The starting design is a 63-residue minibinder that lays its second helix against the endoribonuclease YbeY from a Gammaproteobacteria bacterium, with its first helix touching the edge of the site.

Target: MALDPKTEVEPDSYTPHPNNEVWVEFGALTENLDAQQVTAWVEAARASRTGTVCVRFVGEEEGRSLNSRFRKIFDATNVLAFPAHEKGILGDIAICIPTAAQEALNQGKSLTSHLAHLVVHGTLHLCGYDHNMVEEAEKMEAREAQVLRTFGFDDPYNQNG

Starting binder: SIEEALERGIEGADELIEALEEAIEEAGEEDEEELKRQLYKAQRTLMDLLFAHTAYMRAKRQQ

Here is the predicted structure of the unmutated complex.
């Protein structure tokens, strides 16, 4: 037990909180994407859940390596989520930029809106959301749409019509 | 070489991940969570090595 001086006691305005850092690693470059945007998307998606999140953007070769090693068990979305199972850490997310860019083009949406969806989707997986069953998928998709709407993005699951 | 060392590290991480996945399948409930934490750490190590390998190769091409 450390005996601390009275003055080292946290200031009245400071309350210790769990570490909620978001780390963003750019292994692939893309225009109009920065760590502050990605952090905001993660923070909105995880809401009150605590723990660090690392988001990794990777290029084609690294993405192919990750995909060949890790199954995308839960859907056709091209984002990998790695839950930490450790207090203080939610986990890691990996997104392949070239793959995401092609998906955005094929779906007629901006790369930014697609990346936001992938980041939110992966973050919800780290928080324990799942979409193996119809009811679970509807809850997860509704949460995704809710989060994306706060940034002005369209619902990724809402069809034209 | 640095490239070869990174590649060996990636291979080692692959082997560890496979071993941990097998151990988790055989584990009782008591050990499963600890093994999953170890699996996550191995997965993160693999991703760090892949990132470092990409950064190294990019820097090498600029020379």

Binder Y40 nestles among target F82, P83, A84, I89, G91 and D92, while binder L46, M47 and L50 cover a patch that includes target L66, F70 and F82. Below, residues are the binder's unless marked as the target's. All structures and effects on binding here are inferred by computation, not observed in experiments.

## Mutant 1

Problem: The starting design is the first running best. What does Y40->R do to it?

Solution: Predicted affinity falls sharply. Tyrosine fills a largely nonpolar pocket and hydrogen-bonds to target D92, whereas the mutant has no reliable placement on the target. Arginine could pair with an aspartate, but it probably cannot substitute for the ring.

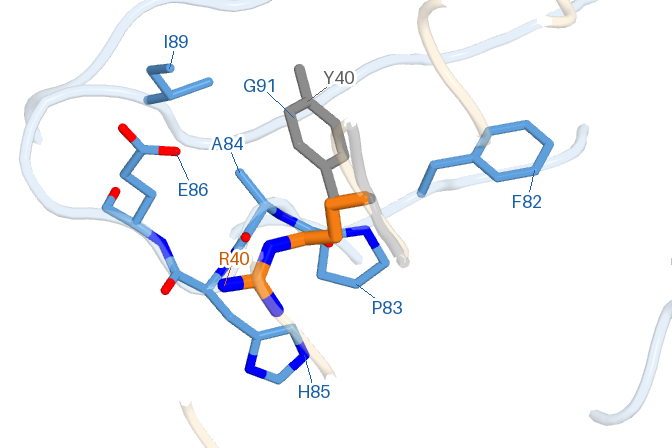
Y40->R laid onto the earlier pose near target F82, A84 and I89, with the old side chain gray, the new one orange and target residues blue. Each close-up shows one of several predicted models, with close polar atoms joined by dashes; the text follows the consensus of the predictions, so the two can differ.

## Mutant 2

Problem: How do D14->N, Y40->L and L50->A fare together?

Solution: By the model, the design is much less likely to bind, and no dependable pose emerges. The replacements remove the charge that pairs with target R69, the pocket-filling ring, and most of the side chain touching target L66. Any of these losses could matter.

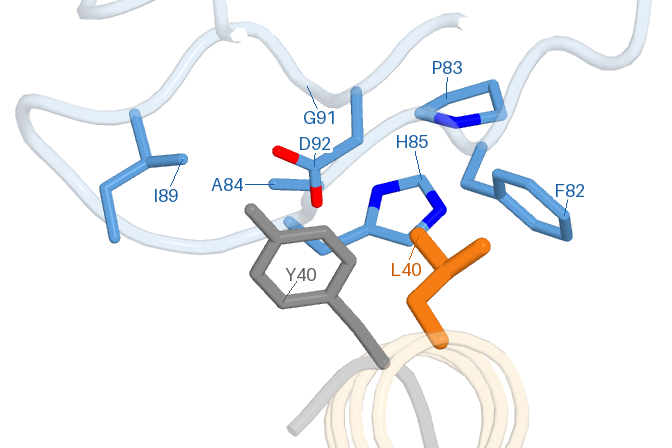
Y40->L beside target F82, I89 and D92.

## Mutant 3

Problem: What happens with K36->Y, L39->R and Y40->R?

Solution: The modelled interaction gets far weaker, leaving the binder's position uncertain. Originally K36 leans on target H85, and L39 has no lasting contact. Arginine at position 40 did similar damage alone, so it may be explanation enough.

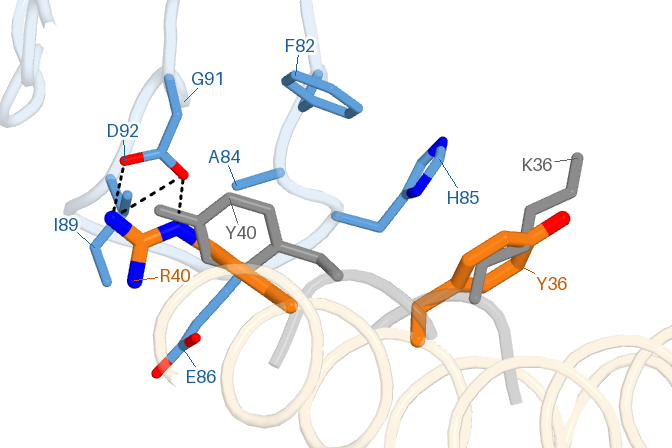
Y40->R and K36->Y near target F82, H85 and D92.

## Mutant 4

Problem: What follows from R44->Q, M47->K and R58->E?

Solution: The modelled interface deteriorates. Q44 trades a like-charge encounter with target R56 for a hydrogen bond to target D92, and K47 forms a salt bridge with that aspartate. However, the lysine lies among target L66, F70 and F82, where burying a charge may be costly. E58 loses the hydrogen bond to the backbone of target G27, and D48 loses its bridge to target R56.

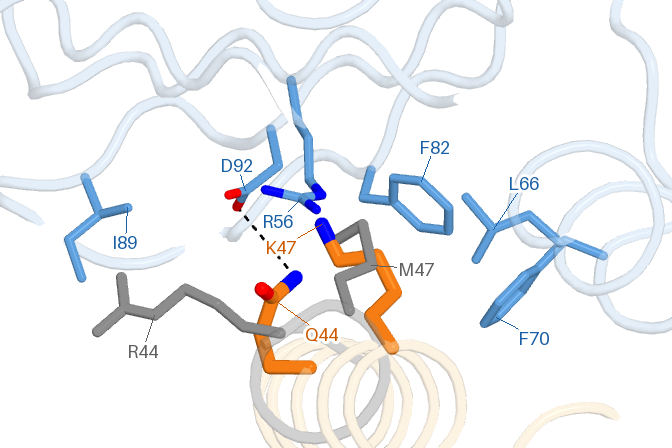
M47->K and R44->Q among target R56, L66, F70, F82 and D92.

## Mutant 5

Problem: How does F51->L change things?

Solution: Predicted affinity rises, and this becomes the running best. Phenylalanine touched target G27; leucine instead meets target E62 and L66. M47 gains target L66 and F70, and L50 takes over from D14 in resting against target R69. The smaller side chain seems to let the helix settle onto the nonpolar patch.

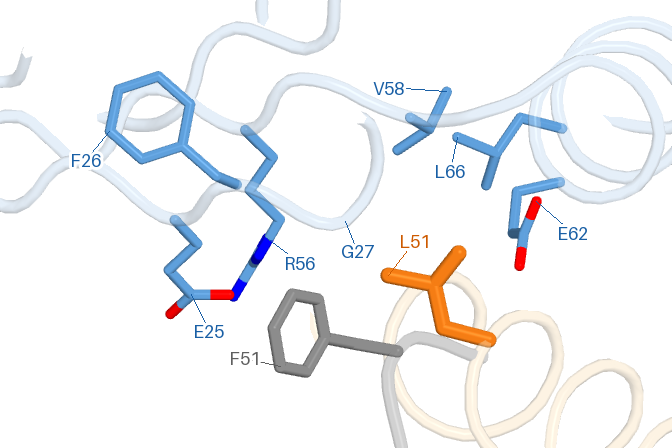
F51->L with target G27, E62 and L66.

## Mutant 6

Problem: With L51 in place, what do D48->E and R58->E do?

Solution: The modelled interaction stays about as strong, and neither replacement is kept. E48 preserves the salt bridge to target R56. In the running best, R58 pairs with target E61 and E62, and E58 gives up both. The contacts do not explain why that costs so little.

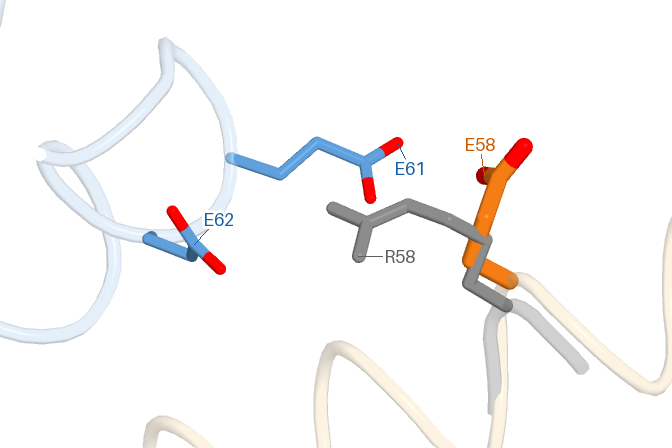
R58->E near target E61 and E62.

## Mutant 7

Problem: Where do R37->L, Y40->F and T54->Q lead?

Solution: The modelled interface deteriorates badly. F40 stays in the pocket but lacks the hydroxyl that bonds to target D92. L37 loses target H85, and Q54 loses target E61. The missing hydrogen bond is a plausible cause, though it is not tested separately.

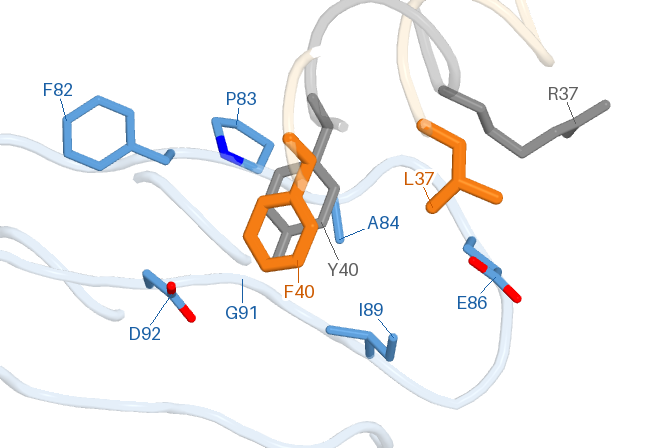
Y40->F and R37->L beside target F82, E86 and D92.

## Mutant 8

Problem: What is the effect of E33->D with L50->I?

Solution: The design is less likely to bind, by the model. The shorter D33 drops a hydrogen bond to target H85. I50 keeps target L66 and R69 and adds target S65, but M47 loses target F70 and L51 loses target L66. Reduced reach or altered branching could be responsible.

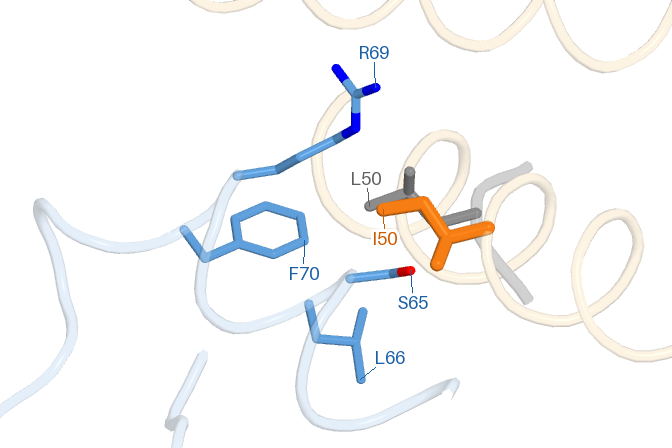
L50->I among target S65, L66, R69 and F70.

## Mutant 9

Problem: How does the interface respond to Y40->W and L50->W?

Solution: Predicted affinity falls steeply. W40 still hydrogen-bonds to target D92 but no longer fits against target G91. W50 leaves target L66 and R69 for target E61, E62 and S65, while L51 also loses target L66. One or both rings are probably too bulky.

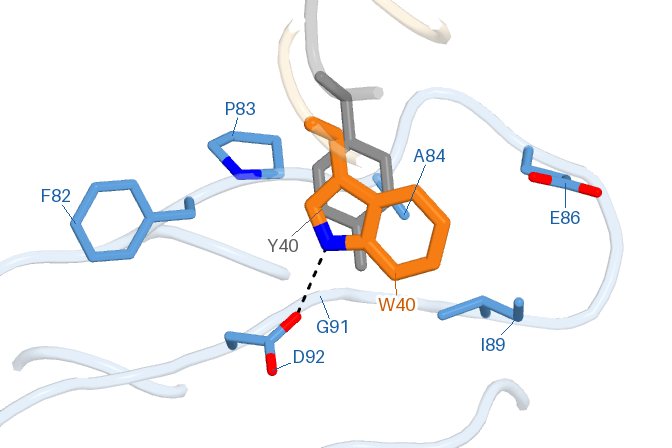
Y40->W with target F82, I89, G91 and D92.

## Mutant 10

Problem: What comes of D14->S, E15->R and R58->K?

Solution: The modelled interaction gets stronger, and all three join the running best. K58 retains the salt bridges to target E61 and E62 and also lies against the former. S14 only grazes target R69, where aspartate made a salt bridge, and position 15 has no stable contact either way. Lysine's closer fit may help, but the credit cannot be divided.

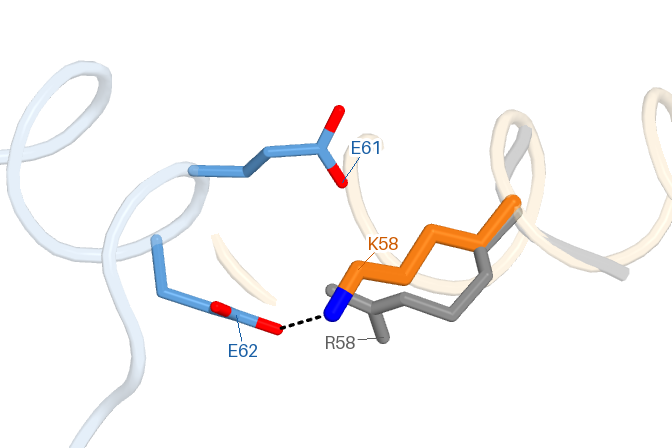
R58->K beside target E61 and E62.

## Mutant 11

Problem: What do E11->K and R61->F bring?

Solution: Predicted affinity falls. Two salt bridges disappear, from E11 to target R69 and from R61 to target E61, and neither new side chain finds a lasting partner. Charge pairs at the rim appear to contribute.

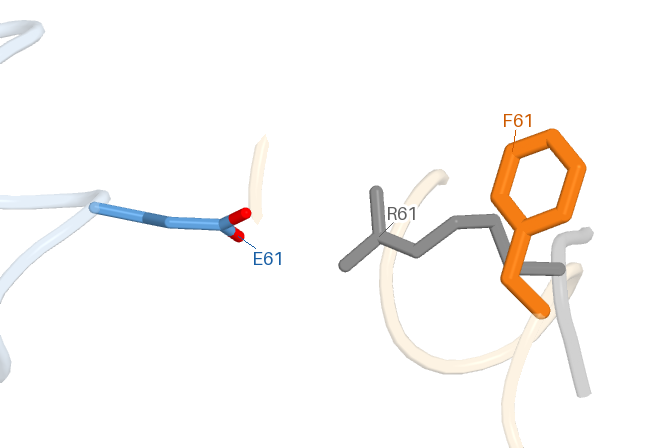
Binder R61->F near target E61.

## Mutant 12

Problem: How does a mutant carrying R37->T and R44->K compare?

Solution: The modelled interface is essentially as good as before, so the running best stands. T37 still touches target E86 and now hydrogen-bonds to the backbone of target H85. K44, like arginine, pairs with target D92 while close to target R56. Each seems to do its predecessor's job.

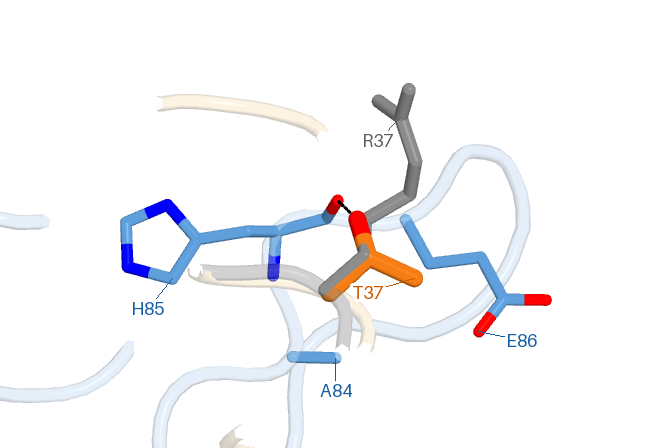
R37->T alongside target A84, H85 and E86.

## Mutant 13

Problem: What results from I10->K and R37->K?

Solution: The model makes this design far less likely to bind. I10 merely brushed target R69, but K10 puts a positive charge beside it. K37 holds on to target H85 and loses target E86. Repulsion and a looser grip on that loop may both contribute.

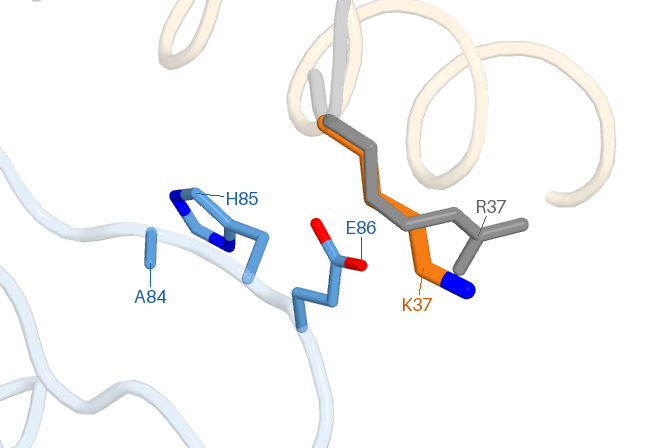
R37->K alongside target A84, H85 and E86.

## Mutant 14

Problem: What if R37->K comes with T54->N and K58->V?

Solution: The modelled interaction gets much weaker. K37 again loses target E86, N54 loses target E61, and V58 forfeits both salt bridges to target E61 and E62. Since mutant 6 tolerated losing those bridges, they are unlikely to be the whole explanation.

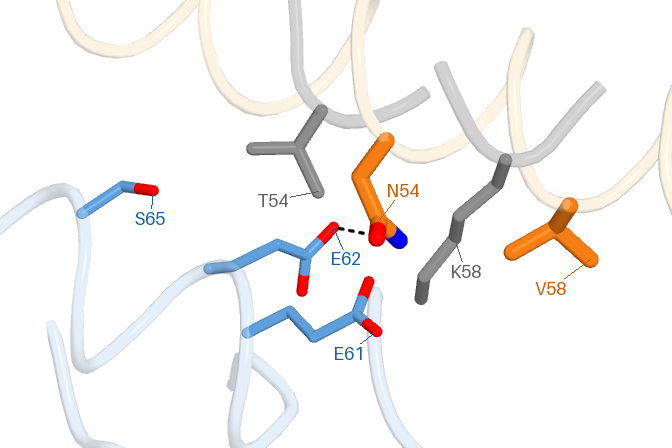
T54->N and K58->V near target E61, E62 and S65.

## Mutant 15

Problem: How do T54->P, K58->A and R61->E play out?

Solution: There is a large fall in predicted affinity. Positions 58 and 61 lose their salt bridges to the target's glutamates, although the new glutamate hydrogen-bonds to target S65. P54 keeps only target E62, and proline, lacking a backbone amide hydrogen, may also distort the helix.

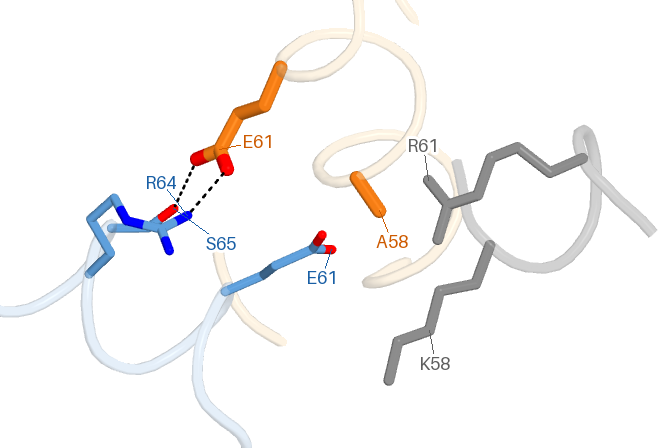
R61->E and K58->A near target E61, R64 and S65, with the old binder laid onto the new pose.

## Mutant 16

Problem: What happens after R44->G, L46->F and M47->F?

Solution: The modelled interface deteriorates severely. G44 abandons the bridge to target D92 and may loosen the helix. F46 adds target L66 and R69, but F47 loses target F70, F82 and D92, and both L50 and L51 shed contacts. The rings may crowd a patch that flexible methionine fits well.

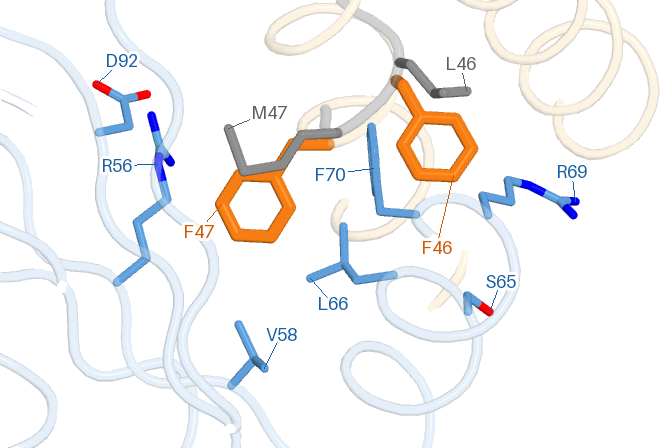
M47->F and L46->F among target R56, L66, R69 and F70.

## Mutant 17

Problem: What do D48->F and T54->V do together?

Solution: The modelled interface improves, and both replacements are kept. F48 exchanges a salt bridge with target R56 for close contact with it, plausibly because aromatic rings sit well against arginine. V54 touches target E61 and E62 as threonine did, with a methyl replacing the hydroxyl. Either could supply the gain, which comes despite M47 losing target F82.

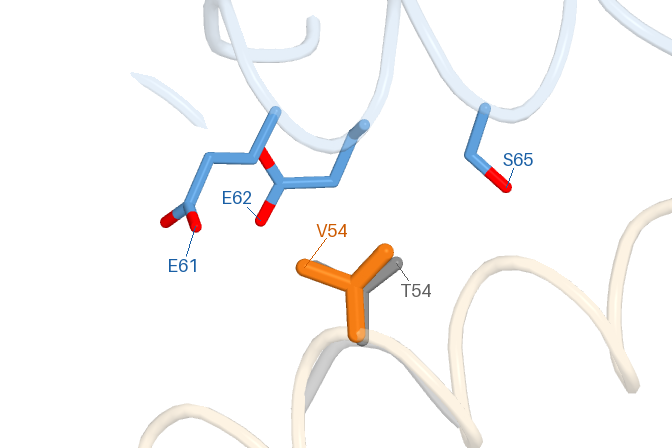
T54->V beside target E61, E62 and S65.

## What the target wants

The overall best is mutant 17, whose predicted affinity is far above the starting design's. It carries D14->S, E15->R, D48->F, F51->L, T54->V and R58->K, and its interface is modelled with confidence.

Final binder: SIEEALERGIEGASRLIEALEEAIEEAGEEDEEELKRQLYKAQRTLMFLLLAHVAYMKAKRQQ

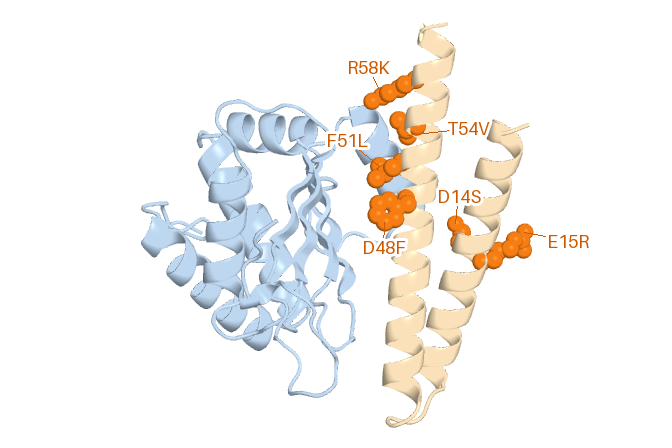
The final complex, with the target pale blue, the binder pale orange and side chains that differ from the start as orange spheres.

The predictions favor a helix anchored by tyrosine at position 40, its ring in the pocket around target F82 and I89 and its hydroxyl bonded to target D92. Further along, they favor moderately sized nonpolar side chains: L46, M47 and L50 over target L66 and F70, and L51 beside target E62. Leucine at 51 is the only gain traced to a single replacement; F48 and V54 are supported as a pair.

Around this core, the model prefers complementary polar groups: a positive residue at 44 for target D92, K58 and R61 for the acidic patch at target E61 and E62, and E33 with arginine or threonine at 37 for the loop at target H85 and E86.

The predictions argue most directly against arginine at 40. With less certainty, because the replacements came in groups, they also disfavor other substitutes for Y40, large rings at 46, 47 or 50, lysine at 37 or 47, positive charge near target R69, and glycine or proline within the binding helix.